Client: The target is a DUF2780 domain-containing protein from an Ignavibacteriota bacterium: MKKIKNIIPVLALSLILLNGCSSLNVGEGLTKIISKQLGVTDVQALGGVGAILTLAQQKLAKGDFDKLAKIIPGSESYLNIAKLVGKLTGPVNSVSDLAPAFKNLGMDAGKIGEFVPAVTNYASMAGGSGIADMLGNVLK

The starting nanobody is: QVQLVESGGGLVRTGGSLRLSCAASGSDVSSFVAKWYRQAPGLQREWIATIVTSGIIDYASSVEGRFTGSRENEETVYLYLNNLEPEDTAVYYCEVLQIRYMKTYWGQGTQVTVSS

The predicted pose of the binder on its target:
């Protein structure tokens, strides 16, 4: 599949992957998507998503975070691992504040830039552009 | 699917020790978070410990210093119960989060009874 070499097959593959992610990945966990796409361990994916969700939880109104949590099943587990492994226990105000947690998870701070769009893209596919925009605004 | 088997419960005297195990079997059990809970008769289930694949372990304050978690391999975790007291009498449960799929599984529990 990823070996299609024509520009049209690449564009069609991108559209198929997006639609495929909508239909095939609705039942797949965000952790699996992240670990596979970014080449990180399952614990790193779990904790990195958890770090992003911690920032979202502290920046969004509770009702808005609850909407996000409905489209990301297991959000409590993500948050727990960010705390436990990432040592993310204090207030966070921006994406750059997540750097110590990523380091504790064994990831370079540059991985934050890869996780943010992966999580917002998942939120867009699972819950629509409104939830994704809301999440994207607090992750700036 | 993942199946969980807790074992290692039993009857022990005050001050004794037991080793509980939680064995996960089935497809794709290479990464998980294990949590230990206990439930004494008439009480609510109490979280005791969390054991991550990376080896990081967290304990409830009620058991810290007496209970020690460890991970044997990708499929099995232990909880060492030391210096047991009658108040530790409970059914001990393992909950496993299969990280890749974000699915949780529970065992049926193993009885620990601590006699005076």
């Amino acid at each position: 599949m990823k070996k299609i070499k024509n520009i049209i097959p690449v564009l069609a593959l991108s559209l198929i992957l997006l639609n495929g992610c909508s239909s095939l990945n609705v039942g797949e966990g965000l952790t699996k998507i992240i670990s596979k796409q970014l080449g990180v361990t399952d614990v790193q994916a779990l904790g990195g998503v958890g770090a992003i969700l911690t920032l979202a939880q502290q920046k969004l109104a509770k009702g808005d975070f609850d909407k996000l949590a409905k489209i990301i099943p297991g959000s409590e587990s993500y948050l727990n691992i960010a705390k436990l492994v990432g040592k993310l226990t204090g207030p966070v105000n921006s994406v750059s504040d997540l750097a110590p947690a990523f380091k504790n998870l064994g990831m370079d701070a540059g991985k934050i830039g890869e996780f943010v769009p992966a999580v917002t893209n998942y939120a867009s596919m699972a819950g629509g552009s409104g939830i994704a925009d809301m999440l994207g605004n607090v992750l700036k | 699917q993942v199946q969980l088997v807790e074992s290692g419960g039993g009857l022990v005297r005050t001050g004794g020790s037991l080793r509980l195990s939680c064995a996960a079997s089935g497809s794709d059990v290479s990464s998980f978070v294990a949590k230990w809970y206990r439930q004494a008769p008439g009480l609510q289930r109490e979280w005791i410990a969390t054991i991550v694949t990376s080896g990081i372990i967290d304990y409830a304050s009620s058991v810290e210093g007496r209970f020690t978690g460890s991970r044997e391999n990708e499929e099995t975790v232990y909880l060492y119960l030391n210096n047991l007291e009658p108040e530790d009498t409970a059914v001990y449960y393992c909950e496993v989060l299969q990280i890749r799929y974000m699915k949780t599984y529970w065992g049926q529990g193993t009885q620990v009874t601590v006699s005076s």

Consultant: The structures and the changes in binding are computed predictions, unconfirmed by measurement.

Client: Numbering sequentially along each chain, take the binder's Ser31 to Ala, Val52 to Ser, Ile99 to Thr and Arg100 to Tyr: good idea or bad idea for binding?

Consultant: Bad idea; predicted binding drops. In the parent sequence, meaning the best design so far, Ser31 in CDR1 hydrogen-bonds to target Asp42, and Arg100 in CDR3 forms a salt bridge with it. Ala and Tyr cannot reproduce those bonds. Val52 in CDR2 and Ile99 in CDR3 also turn polar beside target Val43 and Leu46, so several losses may contribute.

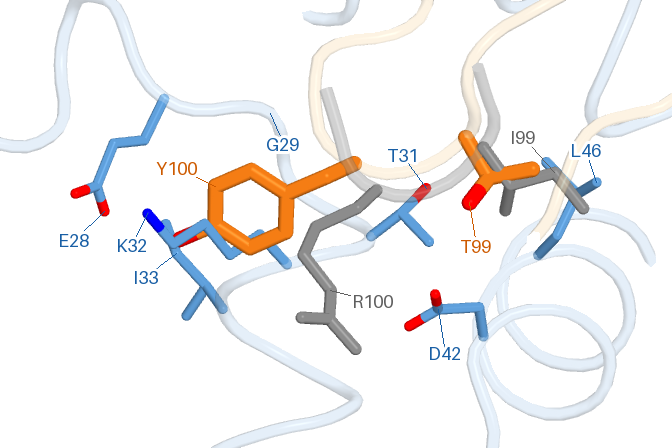
Arg100 to Tyr and Ile99 to Thr, overlaid on the parent pose near target Lys32, Asp42 and Leu46, with old side chains gray, new ones orange and target residues blue. The close-ups each come from a single predicted structure, whose polar contacts are dashed; the text counts only contacts that most of the models share.

Client: Does Tyr101 to Thr with Thr104 to Ser sacrifice binding strength?

Consultant: Yes, predicted strength is sacrificed. In CDR3, Tyr101 rests against target Lys32, while Thr104 has no lasting contact. Losing the ring may matter here, but the variant cannot be placed reliably on the target.

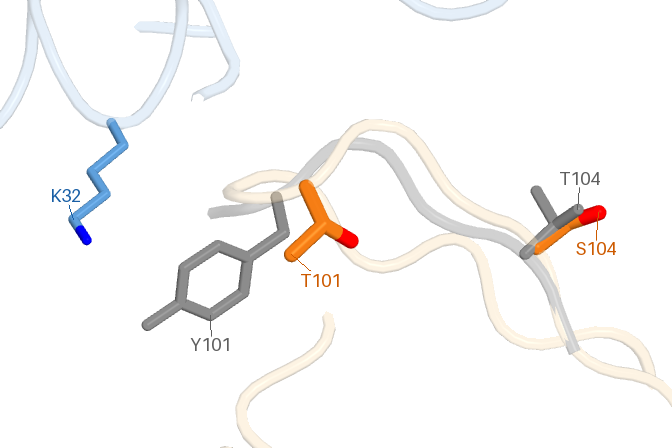
Tyr101 to Thr and Thr104 to Ser, overlaid on the parent pose with target Lys32.

Client: With Val52 to Glu, Asp58 to Phe, Leu97 to Asp and Ile99 to Val, would binding suffer?

Consultant: Yes, it is expected to suffer. Val52 and Asp58 in CDR2 meet target Val43 and Leu84 respectively, and Leu97 in CDR3 grazes target Ser77. The new contacts are uncertain, but a charge at 52 and a shorter side chain at 99 plausibly fit the hydrophobic surface poorly.

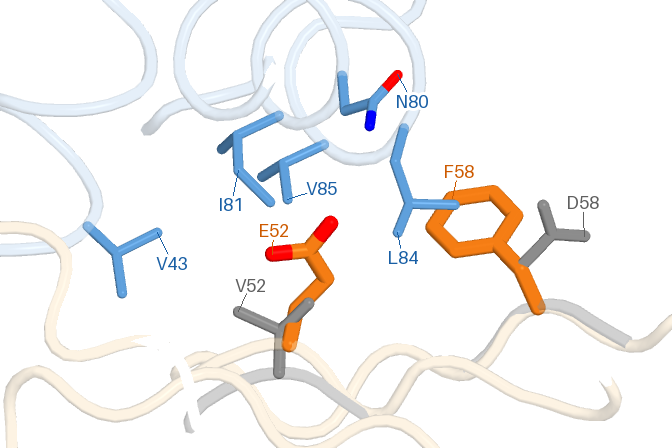
Val52 to Glu and Asp58 to Phe, overlaid on the parent pose near target Val43, Leu84 and Val85.

Client: Ser31 to Asp, Val33 to Ile, Val52 to Phe and Arg100 to Gln: good idea or bad?

Consultant: Bad; modelled binding drops. This step removes the salt bridge to target Asp42 and puts a potentially repelling acid beside it. It also enlarges Val52 and CDR1's Val33, which brushes target Leu46 and Ile81, so crowding is possible.

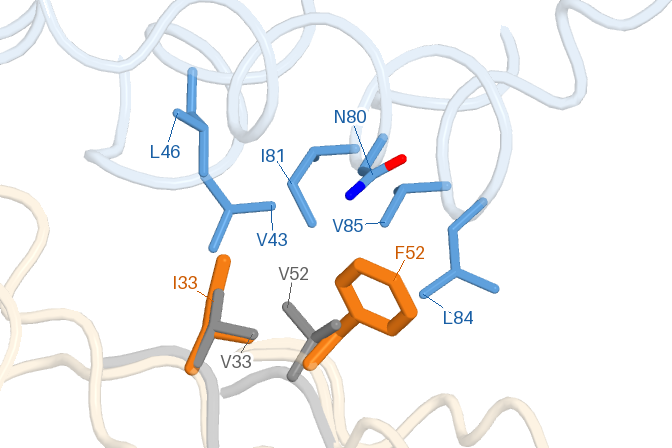
Val52 to Phe and Val33 to Ile, overlaid on the parent pose near target Val43, Leu46 and Ile81.

Client: Do Val29 to Thr, Ala34 to Pro, Val52 to Ile and Arg100 to Ser sacrifice strength?

Consultant: Yes, computed strength falls. Val52 and Arg100 touch the target, whereas Val29 and Ala34 in CDR1 make no steady contact. Proline might distort the strand supporting that loop, but with no dependable bound structure the cause stays open.

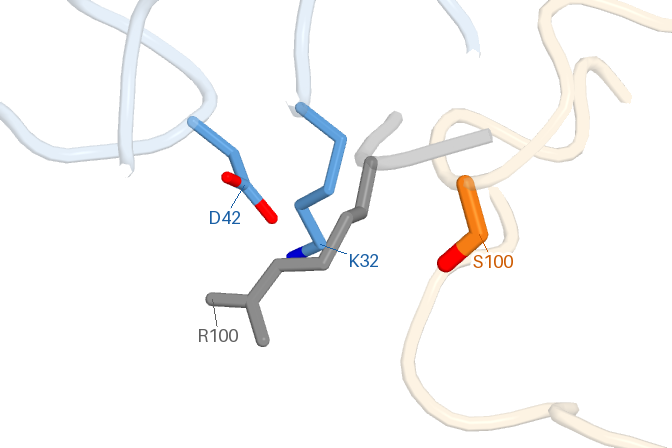
Arg100 to Ser, with target Lys32 and Asp42.

Client: Would binding suffer with Ile56 to Val, Arg100 to Gly, Tyr101 to Arg and Met102 to Leu?

Consultant: Yes, predicted binding suffers. Ile56 in CDR2 covers target Leu84 and Val85, and Met102 in CDR3 nestles among target Leu46, Gly74 and Tyr78. Shorter replacements may fill those spaces less well, glycine may loosen the loop, and Arg101 could repel target Lys32.

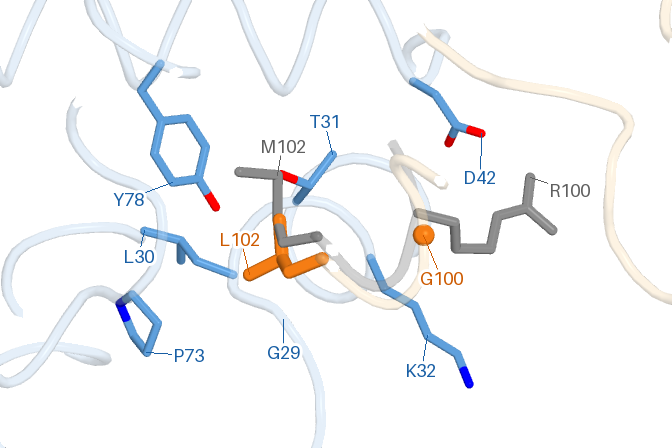
Met102 to Leu and Arg100 to Gly, overlaid on the parent pose near target Lys32, Asp42 and Tyr78.

Client: Thr50 to Ser and Leu97 to Val: good idea or bad?

Consultant: Bad; computed affinity drops. Thr50 in CDR2 leans on target Leu84, and Leu97 just reaches target Ser77. Each substitution removes a carbon, perhaps loosening the fit, though the new contacts are unresolved.

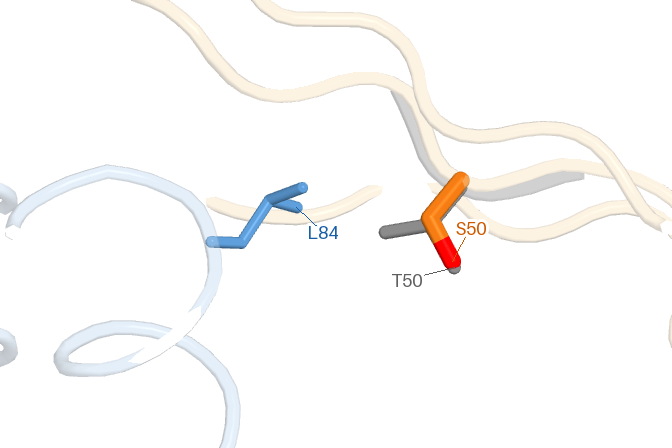
Thr50 to Ser, overlaid on the parent pose beside target Leu84.

Client: Does Ser31 to Lys with Leu97 to Asp sacrifice strength?

Consultant: Yes, modelled strength declines. Lysine might seem a natural partner for target Asp42, but it may be too long to replace serine's close hydrogen bond. Alternatively, Asp97 may pay a cost for burying charge near target Ser77.

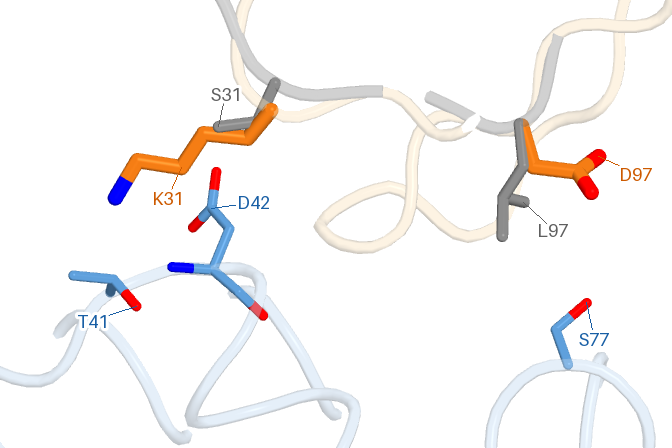
Ser31 to Lys and Leu97 to Asp, overlaid on the parent pose near target Asp42 and Ser77.

Client: If Gly55 to Ala and Arg100 to Ser were made, would binding suffer?

Consultant: No, predicted binding would actually improve greatly, and both enter the parent sequence. Ser100 still touches target Lys32, but gives up the backbone hydrogen bond to it and the salt bridge to Asp42. Meanwhile, binder Ile99 gains packing and a backbone hydrogen bond with target Thr31, and binder Val33 settles against target Ile81.

Removing arginine may let CDR3 seat better. However, Ala55 could be shaping CDR2 without steadily touching the target, and Ser100 also appears in an earlier losing combination, so neither earns sole credit.

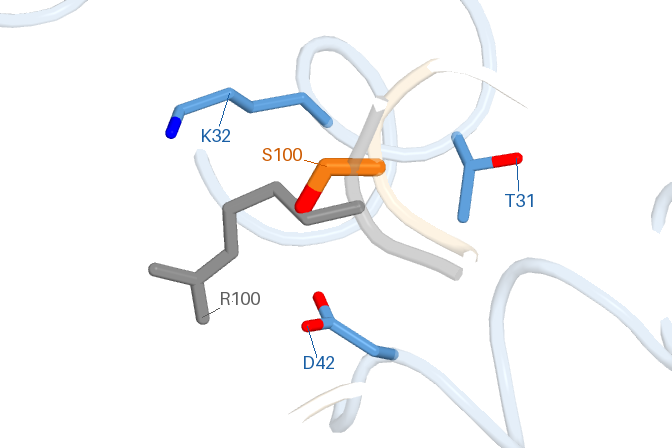
Arg100 to Ser, with target Thr31, Lys32 and Asp42.

Client: Leu97 to Val and Ile99 to Ser: good idea or bad?

Consultant: Bad; expected binding drops sharply. Leu97 now sits against target Ser77, and Ile99 against target Thr31, Asp42 and Leu46. Small, polar serine probably cannot fill that space, and valine may fall short of Ser77.

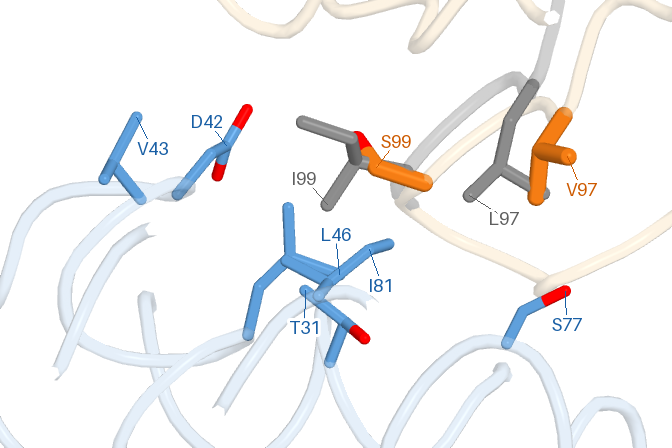
Ile99 to Ser and Leu97 to Val, with target Thr31, Asp42, Leu46 and Ser77.

Client: Do Val52 to Phe, Asp58 to Glu, Leu97 to Ala and Tyr101 to Glu sacrifice strength?

Consultant: Yes, the predicted loss is large. Phenylalanine may overfill valine's place between target Val43 and Val85, while Glu58 lengthens the side chain at target Leu84 and Ala97 shortens the one at Ser77. Tyr101 now touches target Glu28, which another glutamate could repel.

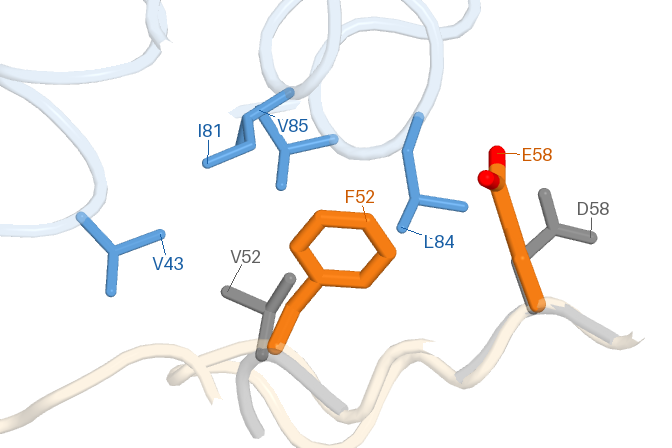
Val52 to Phe and Asp58 to Glu, overlaid on the parent pose near target Val43, Leu84 and Val85.

Client: Would binding suffer with Ser30 to Gly, Ser100 to Leu, Tyr101 to Thr and Thr104 to Ser?

Consultant: No, modelled binding improves, and all four join the parent sequence. Where serine meets only target Lys32, Leu100 also reaches Thr31 and Asp42, plausibly covering the carbon portions of these polar residues. That may outweigh the packing lost between binder 101 and target Glu28, binder Thr50 and target Leu84, and binder Ile99 and target Thr31.

Gly30 in CDR1, Thr101 and Ser104 make no stable contact. The last two are unfavorable as a pair in the starting sequence, so they may depend on context or simply be carried along.

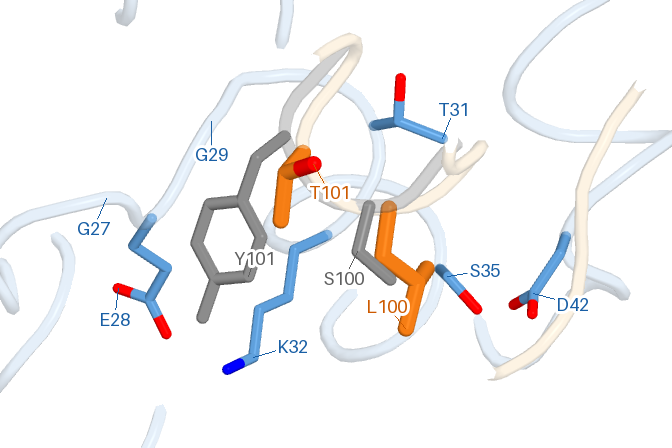
Ser100 to Leu and Tyr101 to Thr, with target Glu28, Thr31, Lys32 and Asp42.

Client: Val52 to Phe, Ile99 to Tyr, Met102 to Thr and Lys103 to Asn: good idea or bad?

Consultant: Bad; computed binding falls steeply. Rings at 52 and 99 may crowd spaces that suit aliphatic side chains, and threonine probably cannot match methionine's reach across target Leu46, Gly74, Ser77 and Tyr78. Lys103 in CDR3 has no regular partner to lose.

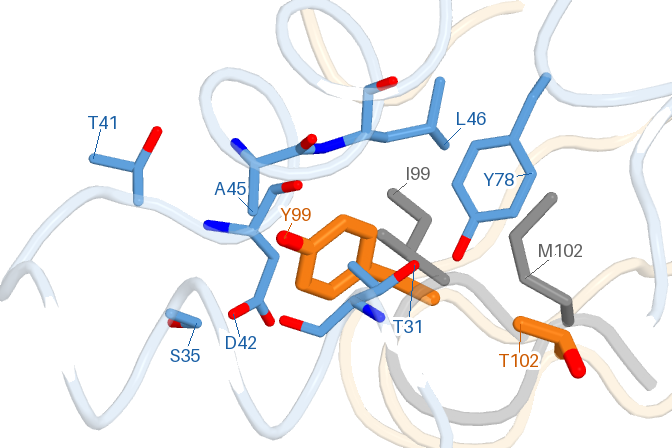
Ile99 to Tyr and Met102 to Thr, overlaid on the parent pose near target Asp42, Leu46 and Tyr78.

Client: Do Val52 to Ile, Leu100 to Ser, Thr101 to Tyr and Lys103 to Glu sacrifice strength?

Consultant: Yes, a great deal of predicted strength. Ser100 only skims target residues 29 to 32, Ile52 trades target Val43 for Leu84, and binder Val33 loses target Ile81. Glu103 stays unengaged. Gains elsewhere, including Tyr101 against target Glu28 and Gly29, apparently do not compensate.

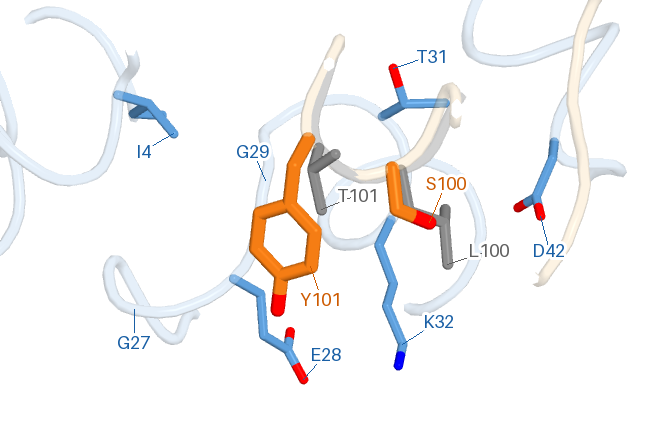
Leu100 to Ser and Thr101 to Tyr, with target Glu28, Gly29, Thr31 and Lys32.

Client: If Val52 to Ile and Leu100 to Arg were made, would binding suffer?

Consultant: Yes, modelled binding suffers. Ile52 keeps target Val43 and Val85 and adds Leu84. Arg100 keeps target Lys32 and forms a backbone hydrogen bond with Gly29, but lacks leucine's contacts with Thr31 and Asp42, and no salt bridge returns. That lost packing is a plausible cause, although Ile52 may contribute.

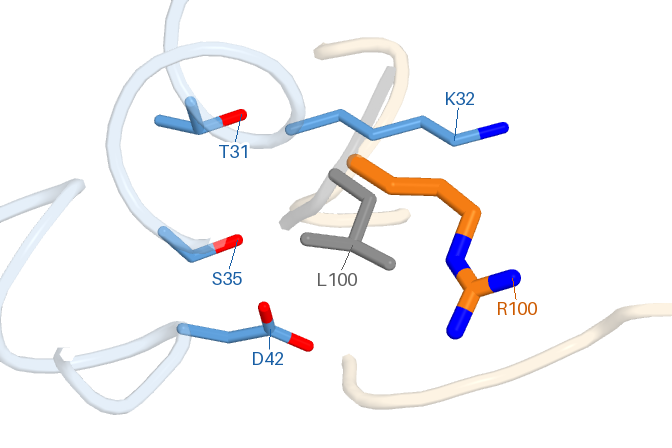
Leu100 to Arg, with target Thr31, Lys32, Ser35 and Asp42.

Client: Which design comes out best?

Consultant: The one carrying Ser30 to Gly, Gly55 to Ala, Arg100 to Leu, Tyr101 to Thr and Thr104 to Ser. Its interface is modelled with confidence, and it is predicted to bind far better than the start: QVQLVESGGGLVRTGGSLRLSCAASGSDVGSFVAKWYRQAPGLQREWIATIVTSAIIDYASSVEGRFTGSRENEETVYLYLNNLEPEDTAVYYCEVLQILTMKSYWGQGTQVTVSS

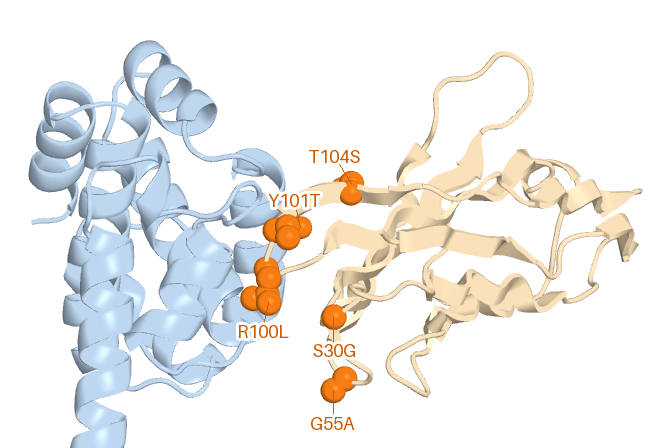
The final complex, with the target pale blue, the binder pale orange and side chains that differ from the start as orange spheres.

Client: What does this target want from a binder?

Consultant: The predictions favor mostly aliphatic side chains fitted against its helices. In CDR3, that means Ile99 on target Asp42 and Leu46 with a backbone hydrogen bond to Thr31, Leu100 across target Thr31, Lys32 and Asp42, and a long, flexible Met102 reaching target Leu46 and Tyr78. Binder Val33, Val52 and Ile56 cover target Val43, Ile81, Leu84 and Val85, with binder Asp58 also meeting Leu84. A small hydrogen-bonding Ser31 suits target Asp42.

They disfavor combinations that put rings or polar groups at binder 52 or 99, add charge at 31, or shorten 97 or 102, and they do not require a salt bridge to target Asp42. Since every step changes several residues, each single-position preference remains an inference.